The target was a protein-tyrosine-phosphatase from Schistosoma haematobium.

Target sequence: MDEIIPGLWLGPMPFAENISVLKRNGIMSILTLDILPLDCNVFKGFNMKFLYLRDEPSQDLLEILEDALSFIDESIKNNSNILVHCAMGVSRSASVVIAYLMRRNHLSYEEAYNIVSTKRSIL

Starting nanobody (VHH), numbered sequentially along the chain: QVQLQESGGGLVQAGGSLRLSCAASGTIDDVLMMGWYRQAPGKERELVASIFINGKTNYADSVKGRFTISRDNAKNTVYLQMNSLKPEDTAVYYCAVLKPDPDRPGDLVFYWGQGTQVTVSS

The two are predicted to dock like this:
Amino acid sequence: MDEIIPGLWLGPMPFAENISVLKRNGIMSILTLDILPLDCNVFKGFNMKFLYLRDEPSQDLLEILEDALSFIDESIKNNSNILVHCAMGVSRSASVVIAYLMRRNHLSYEEAYNIVSTKRSIL
Amino acid sequence: QVQLQESGGGLVQAGGSLRLSCAASGTIDDVLMMGWYRQAPGKERELVASIFINGKTNYADSVKGRFTISRDNAKNTVYLQMNSLKPEDTAVYYCAVLKPDPDRPGDLVFYWGQGTQVTVSS
Repeated sequence: MDEIIPGLWLGPMPFAENISVLKRNGIMSILTLDILPLDCNVFKGFNMKFLYLRDEPSQDLLEILEDALSFIDESIKNNSNILVHCAMGVSRSASVVIAYLMRRNHLSYEEAYNIVSTKRSIL
Repeated sequence: QVQLQESGGGLVQAGGSLRLSCAASGTIDDVLMMGWYRQAPGKERELVASIFINGKTNYADSVKGRFTISRDNAKNTVYLQMNSLKPEDTAVYYCAVLKPDPDRPGDLVFYWGQGTQVTVSS
């Protein structure tokens, strides 16, 4: 997982063994963009949000975009570092992080994409 | 705080060349992008060229093949080589730096130079 901007992390699906790494990086919020949520018993104590999103070309991103961006913004404003993830952290979650940078900072797609790809080269 | 010092503007005939320079200083360890924007009279400021910390570049369609952005990391200086200049390139050219805002988590902030005039006569 990679820190894209201070407090905003992008990565693959976390497992129980990743909890110590999440905590060491100050991550207390998790946004899951996938077909199944994380196990809330495994990730107890995290502020979690799940938004259903298939990994396919569709308008599904637009349907969940406002909820996703609001959760990211609220987490950062409350000094809670946030992990945004899907299965691999290269498609669905990357698209949401790009959209967040575009809206929050009035960036073009190319500007936001290049910032993300600078920090996470496997896009 | 970021300080930007621009140089290299001026008057040139169509078909000519200019090289703009911008030296950045201050809190620049976390810079994500450096670039050049321009504003012609009565128009909005627009991106001309940008260079990211990984060396990737981006250009406006109107300048591709004519302009080249480059960076000297040792001097924290970005350059814009402008070749085959056209009267339509006449504008004030602004150096810009984009970095995280130290006071507002989640925000990025642009720092701007004062601008340098480029005038291309026909």

Every structure and binding outcome below was computed, and none was measured.

## Variant 1: G106M and F110L

What these two CDR3 swaps did to predicted binding, relative to the starting baseline, was reduce it sharply. The binder's Gly106 had only grazed the target around Ile5, Ile76 and Tyr100, while its Phe110 had rested on target Leu107. The variant had no reliable pose, so neither swap could be singled out.

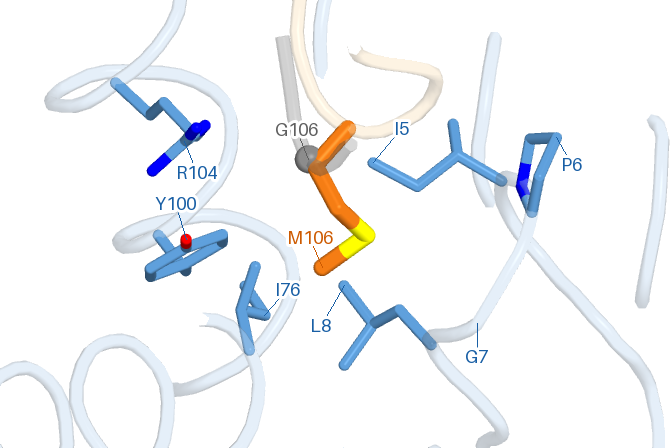
G106M near target Ile5, Ile76 and Tyr100, with the old side chain in gray, the new in orange and target residues in blue. The close-ups each come from a single predicted structure, whose polar contacts are dashed; the text follows the consensus of the predictions, so the two can differ.

## Variant 2: F52Y and P105L

The F52Y and P105L variant looked like a better binder than the baseline in the prediction. In CDR2, Phe52 had packed against target Glu111, Asn114 and Ile115, whereas Tyr52 kept only Asn114. In CDR3, Pro105 had made little contact, but Leu105 reached target Pro6 and Ile76. That added nonpolar packing may have helped, though the swaps were not separated. Both entered the baseline.

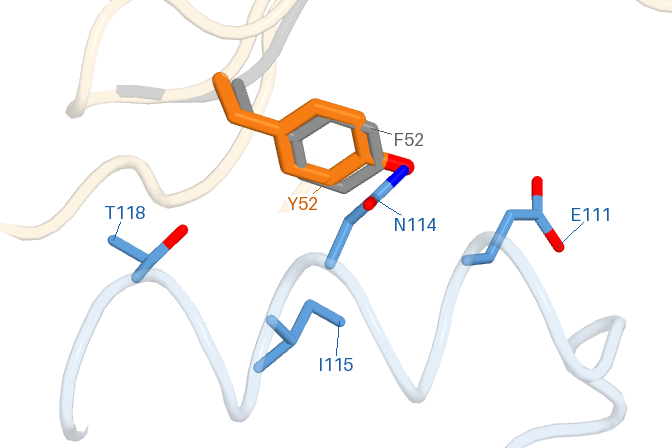
F52Y beside target Glu111, Asn114, Ile115 and Thr118.

## Variant 3: N58D and L98F

With N58D and L98F, modelled binding underperformed the baseline. Asn58 in CDR2 had hydrogen-bonded to target Glu110; Asp58 lost that contact, plausibly because the negative charges repelled. In CDR3, Phe98 packed against target Leu107 and Ile115, which Leu98 had only brushed, but the pair was dropped.

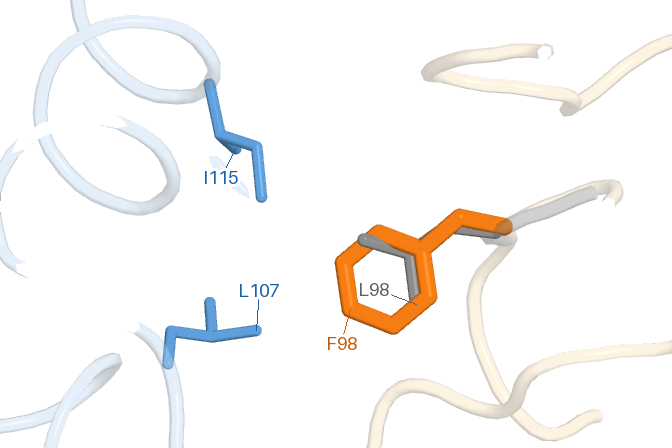
L98F beside target Leu107 and Ile115.

## Variant 4: Y52F and G106Y

Following Y52F and G106Y, the complex was predicted to be less stable. The binder's Phe52 regained target Glu111 and Ile115. Replacing glycine, its Tyr106 spread across target Gly7, Ile72, Ser75, Ile76, Ile82 and Tyr100 and hydrogen-bonded to the Ser80 backbone. These richer contacts did not explain the decline, and the baseline stayed.

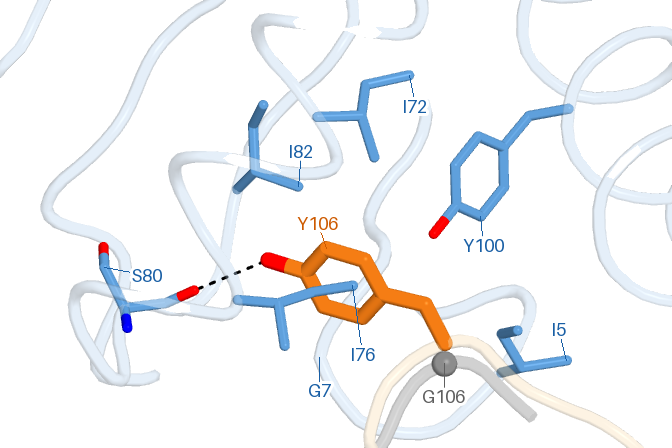
G106Y among target Ile72, Ile76, Ser80, Ile82 and Tyr100.

## Variant 5: N58K and G106E

On this prediction, N58K with G106E made binding much weaker. No dependable pose emerged, and both swaps were discarded. Lysine at binder position 58 might have complemented target Glu110, the partner of Asn58. Glutamate at 106, however, brought a charge toward the nonpolar Ile5 and Ile76 of the target, a possible but unisolated cost.

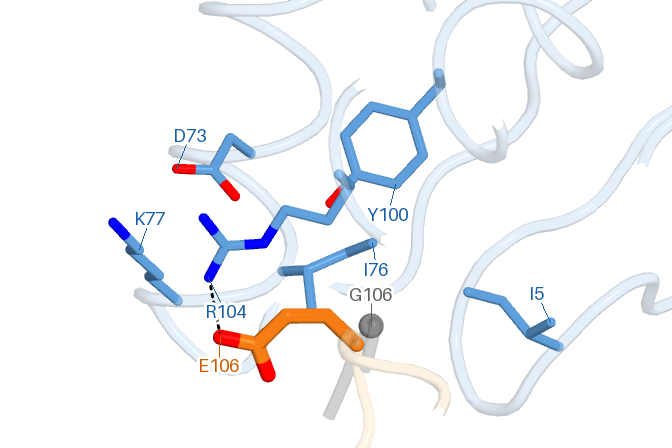
G106E near target Ile5, Ile76, Tyr100 and Arg104.

## Variant 6: G106V

Under G106V, the binder's predicted affinity moved steeply upward. Where glycine had hardly made contact, Val106 packed against target Ile5, Ile76, Tyr100 and Arg104. Its backbone also hydrogen-bonded to the target's Pro6 backbone and to Asn105. A compact, branched hydrophobe probably filled this pocket while letting the loop sit close.

The binder's Leu108 also gained packing on target Ile5. Although the binder's own Arg104 came near the like charge of target Arg104, this variant became the baseline.

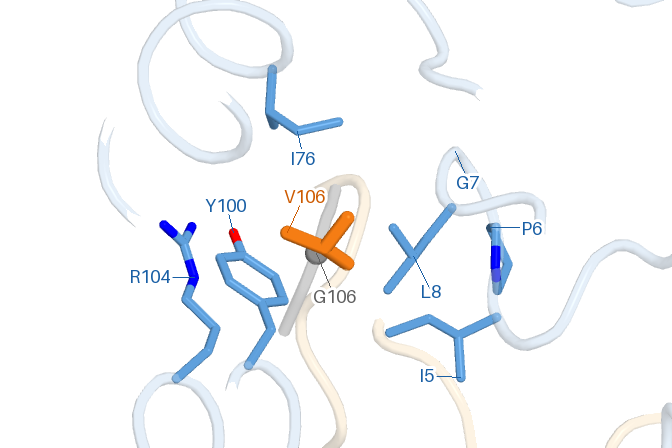
G106V among target Ile5, Pro6, Ile76, Tyr100 and Arg104.

## Variant 7: Y52S

What Y52S did to computed binding was reduce it greatly. The binder's Tyr52 had lain against target Asn114 and Thr118. Ser52 hydrogen-bonded to Thr118 but left Asn114, and binder Lys56 traded its own Asn114 packing for a hydrogen bond to target Ser117. The new bonds apparently could not replace a broad ring against this helix, so tyrosine stayed.

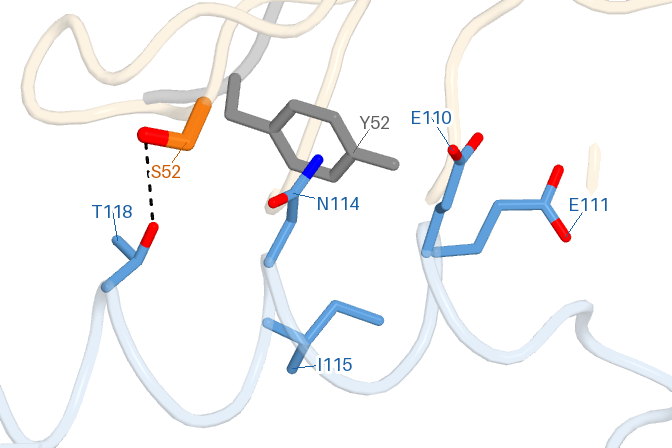
Y52S beside target Glu111, Asn114, Ile115 and Thr118.

## Variant 8: L108G

The L108G variant looked like a far worse binder than the baseline in the model. Leu108 in CDR3 had packed against target Ile5 and Asn105, with its backbone hydrogen-bonded to the latter. Glycine gave no trustworthy pose and was not kept. It removed the packing side chain and may also have loosened the loop.

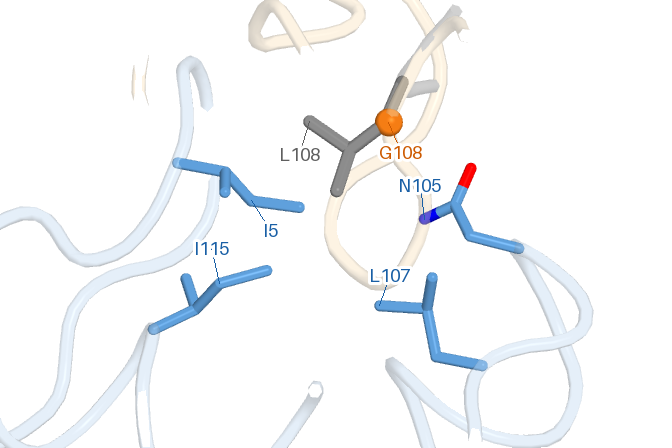
L108G laid onto the earlier design's pose, near target Ile5, Asn105 and Leu107.

## Variant 9: L32R and L108W

With L32R and L108W, predicted binding underperformed the baseline by a wide margin. Leu32 in CDR1 had made a nonpolar contact with target Ile115, a poor partner for charged arginine. Tryptophan may have been too bulky for the place binder Leu108 held beside target Ile5 and Asn105. With no convincing pose, either explanation remained possible, and both leucines stayed.

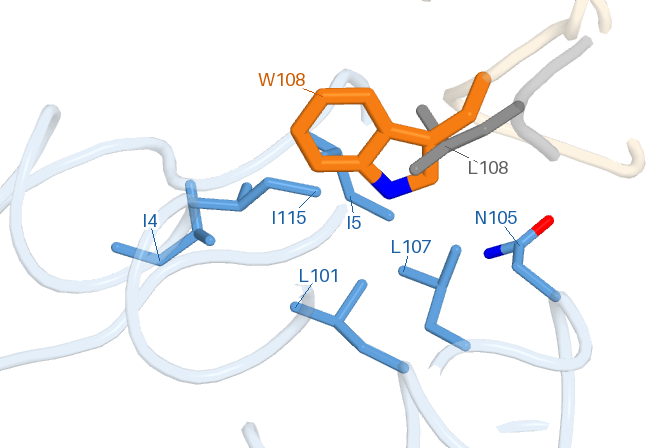
L108W laid onto the earlier design's pose, near target Ile5, Leu101, Asn105 and Leu107.

## Variant 10: N58R and D107W

Following N58R and D107W, the modelled complex was much less stable. Asp107 in CDR3 had formed a salt bridge with target Arg104, which tryptophan could not reproduce. Arginine at binder position 58 might have paired with target Glu110, where Asn58 had packed, but no reliable pose was available to show it. Neither swap was retained.

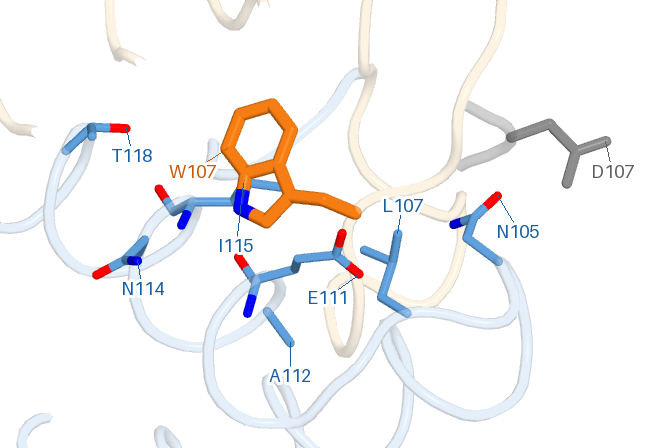
D107W laid onto the earlier design's pose, near target Asn105, Leu107, Glu111 and Ile115.

## Variant 11: V106Q

On this prediction, V106Q made binding far weaker. The binder's Gln106 kept only target Ile76 from valine's packing partners and lost the backbone hydrogen bonds. Binder Leu32 and Leu105 also came away from target Ile115 and Ile76, respectively. A longer, polar side chain seemed to unsettle the interface beyond the pocket itself, and valine stayed.

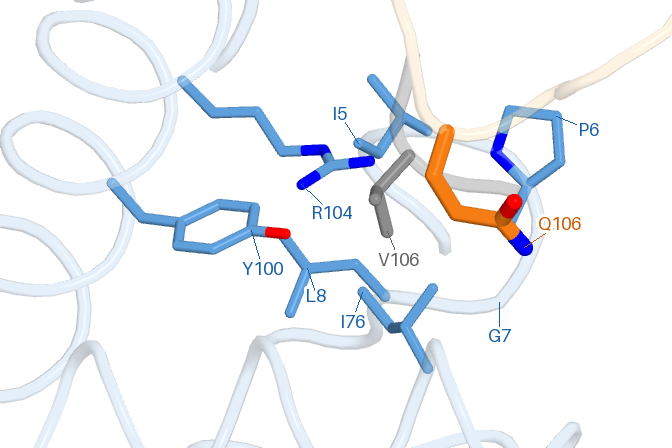
V106Q among target Ile5, Pro6, Ile76, Tyr100 and Arg104.

## Variant 12: I53A and F110R

Under I53A and F110R, the expected affinity moved upward. In CDR2, Ala53 gave up most of isoleucine's contact with target Thr118. In CDR3, Arg110 exchanged phenylalanine's packing on target Leu107 for a salt bridge with Glu111, an acid that binder Tyr52 now touched too. The charge pairing was a plausible source of the gain, although neither swap was tested alone. Both joined the baseline.

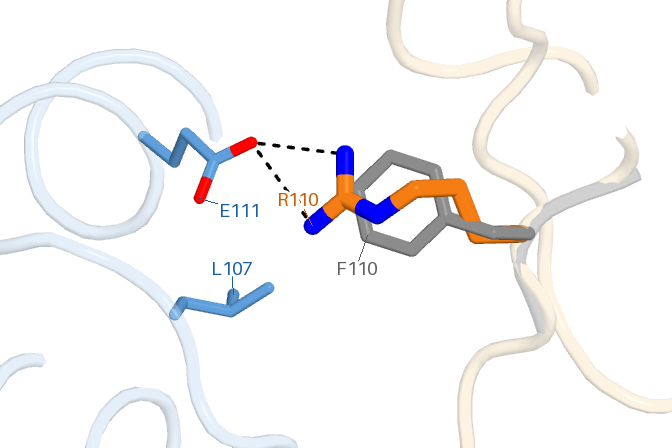
F110R beside target Leu107 and Glu111.

## Variant 13: N58Y and V106L

What N58Y and V106L did to predicted binding was reduce it. The binder's Tyr58 packed on target Glu110 as asparagine had. Its Leu106 kept valine's packing partners and added target Gly7 and Leu8, but lost the backbone hydrogen bond with Pro6. The larger side chain may have held the loop slightly away, though the swap at 58 could also have contributed. The baseline was unchanged.

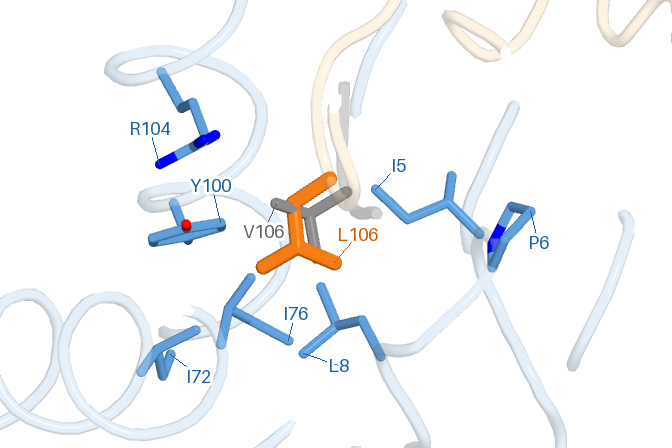
V106L among target Ile5, Pro6, Leu8, Ile76 and Tyr100.

## Variant 14: Y52Q and K56I

The Y52Q and K56I variant looked like a much worse binder in the prediction. In CDR2, Gln52 kept target Asn114 and hydrogen-bonded to Thr118, but lost tyrosine's packing on Glu111 and Ile115. Ile56 made no lasting contact where lysine had leaned on Asn114. The pair was dropped, a result consistent with a preference for a ring at 52 without isolating it.

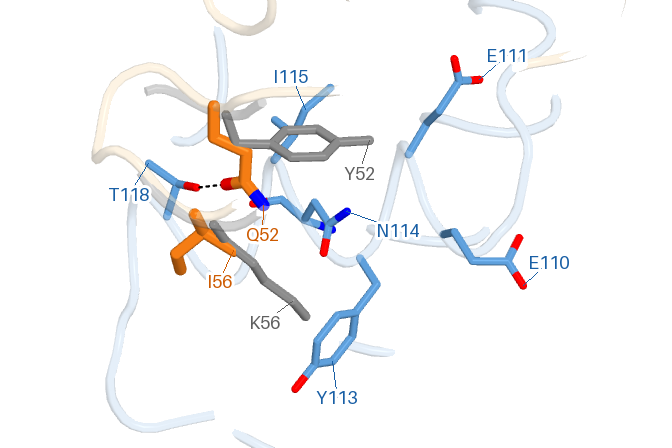
Y52Q and K56I beside target Glu111, Asn114, Ile115 and Thr118.

## Variant 15: V106Q and L108I

With V106Q and L108I, computed binding fell far short of the baseline. The binder's Gln106 left valine's pocket and merely skimmed target Met102 and Tyr109. Its Ile108 held none of leucine's contacts with target Ile5 and Asn105. Glutamine had already been very costly alone, so this said little about isoleucine itself. Neither was kept.

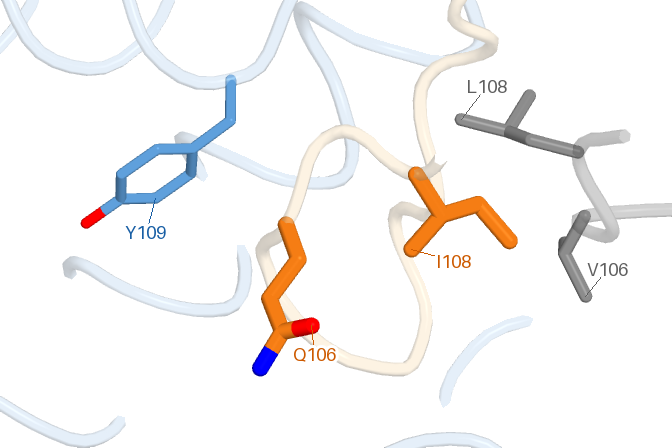
V106Q and L108I, with the old binder laid onto the new pose, near target Tyr109.

## Variant 16: D107Y and L108V

Following D107Y and L108V, the predicted complex was far less stable. Tyrosine removed the charge that had paired binder Asp107 with target Arg104, and valine shortened the side chain that had reached target Ile5 and Asn105. No credible pose remained to separate these effects, and the baseline stood.

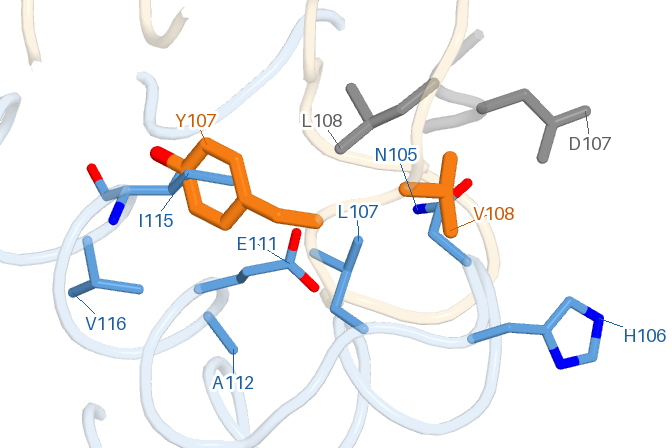
D107Y and L108V laid onto the earlier design's pose, near target Asn105, Leu107 and Ile115.

## The final design

The best design overall was variant 12, carrying F52Y, I53A, P105L, G106V and F110R. Its interface was modelled with confidence, and it was predicted to bind far better than the starting nanobody.

Final sequence: QVQLQESGGGLVQAGGSLRLSCAASGTIDDVLMMGWYRQAPGKERELVASIYANGKTNYADSVKGRFTISRDNAKNTVYLQMNSLKPEDTAVYYCAVLKPDPDRLVDLVRYWGQGTQVTVSS

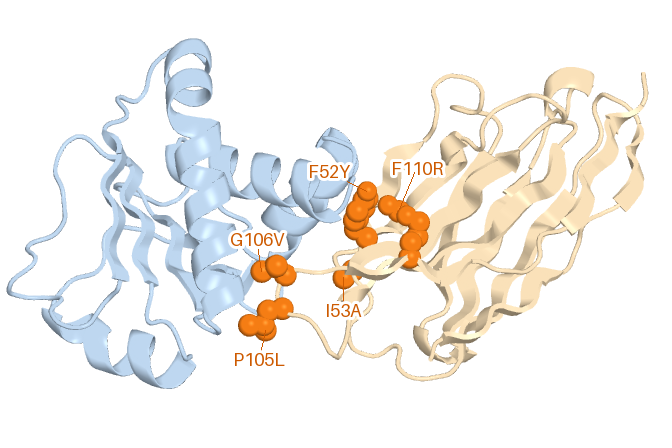
The whole final complex, with the target in pale blue, the binder in pale orange and side chains that differ from the start as orange spheres.

## What this target wanted

The predictions most clearly favored a compact hydrophobe at binder position 106. Valine fitted against target Ile5, Ile76, Tyr100 and Arg104 while its backbone bonded to Pro6 and Asn105. Glycine and glutamine were much poorer, and variants carrying leucine, methionine, tyrosine or glutamate all lost ground, though each included another swap.

Around it in CDR3, the favored design placed Leu105 on target Pro6 and Ile76, Asp107 against target Arg104, and Leu108 on target Ile5 and Asn105. Every variant that replaced Asp107 or Leu108 fared much worse, although only L108G was tested alone.

Along the target helix from Glu110 to Thr118, the predictions favored an aromatic ring at binder position 52. The final design also had Leu32 on target Ile115, Lys56 on Asn114, and neutral Asn58 beside Glu110. Target Glu111 took a hydrogen bond from framework Tyr37 and a salt bridge from Arg110, whose benefit was not separated from that of Ala53.

The changes to avoid, on these predictions, were polar or bulky side chains at 106, loss of the ring at 52, and loss of the acid at 107 or the leucine at 108. Extra contacts alone did not ensure better predicted binding; a close fit that preserved the CDR3 backbone hydrogen bonds appeared to matter more.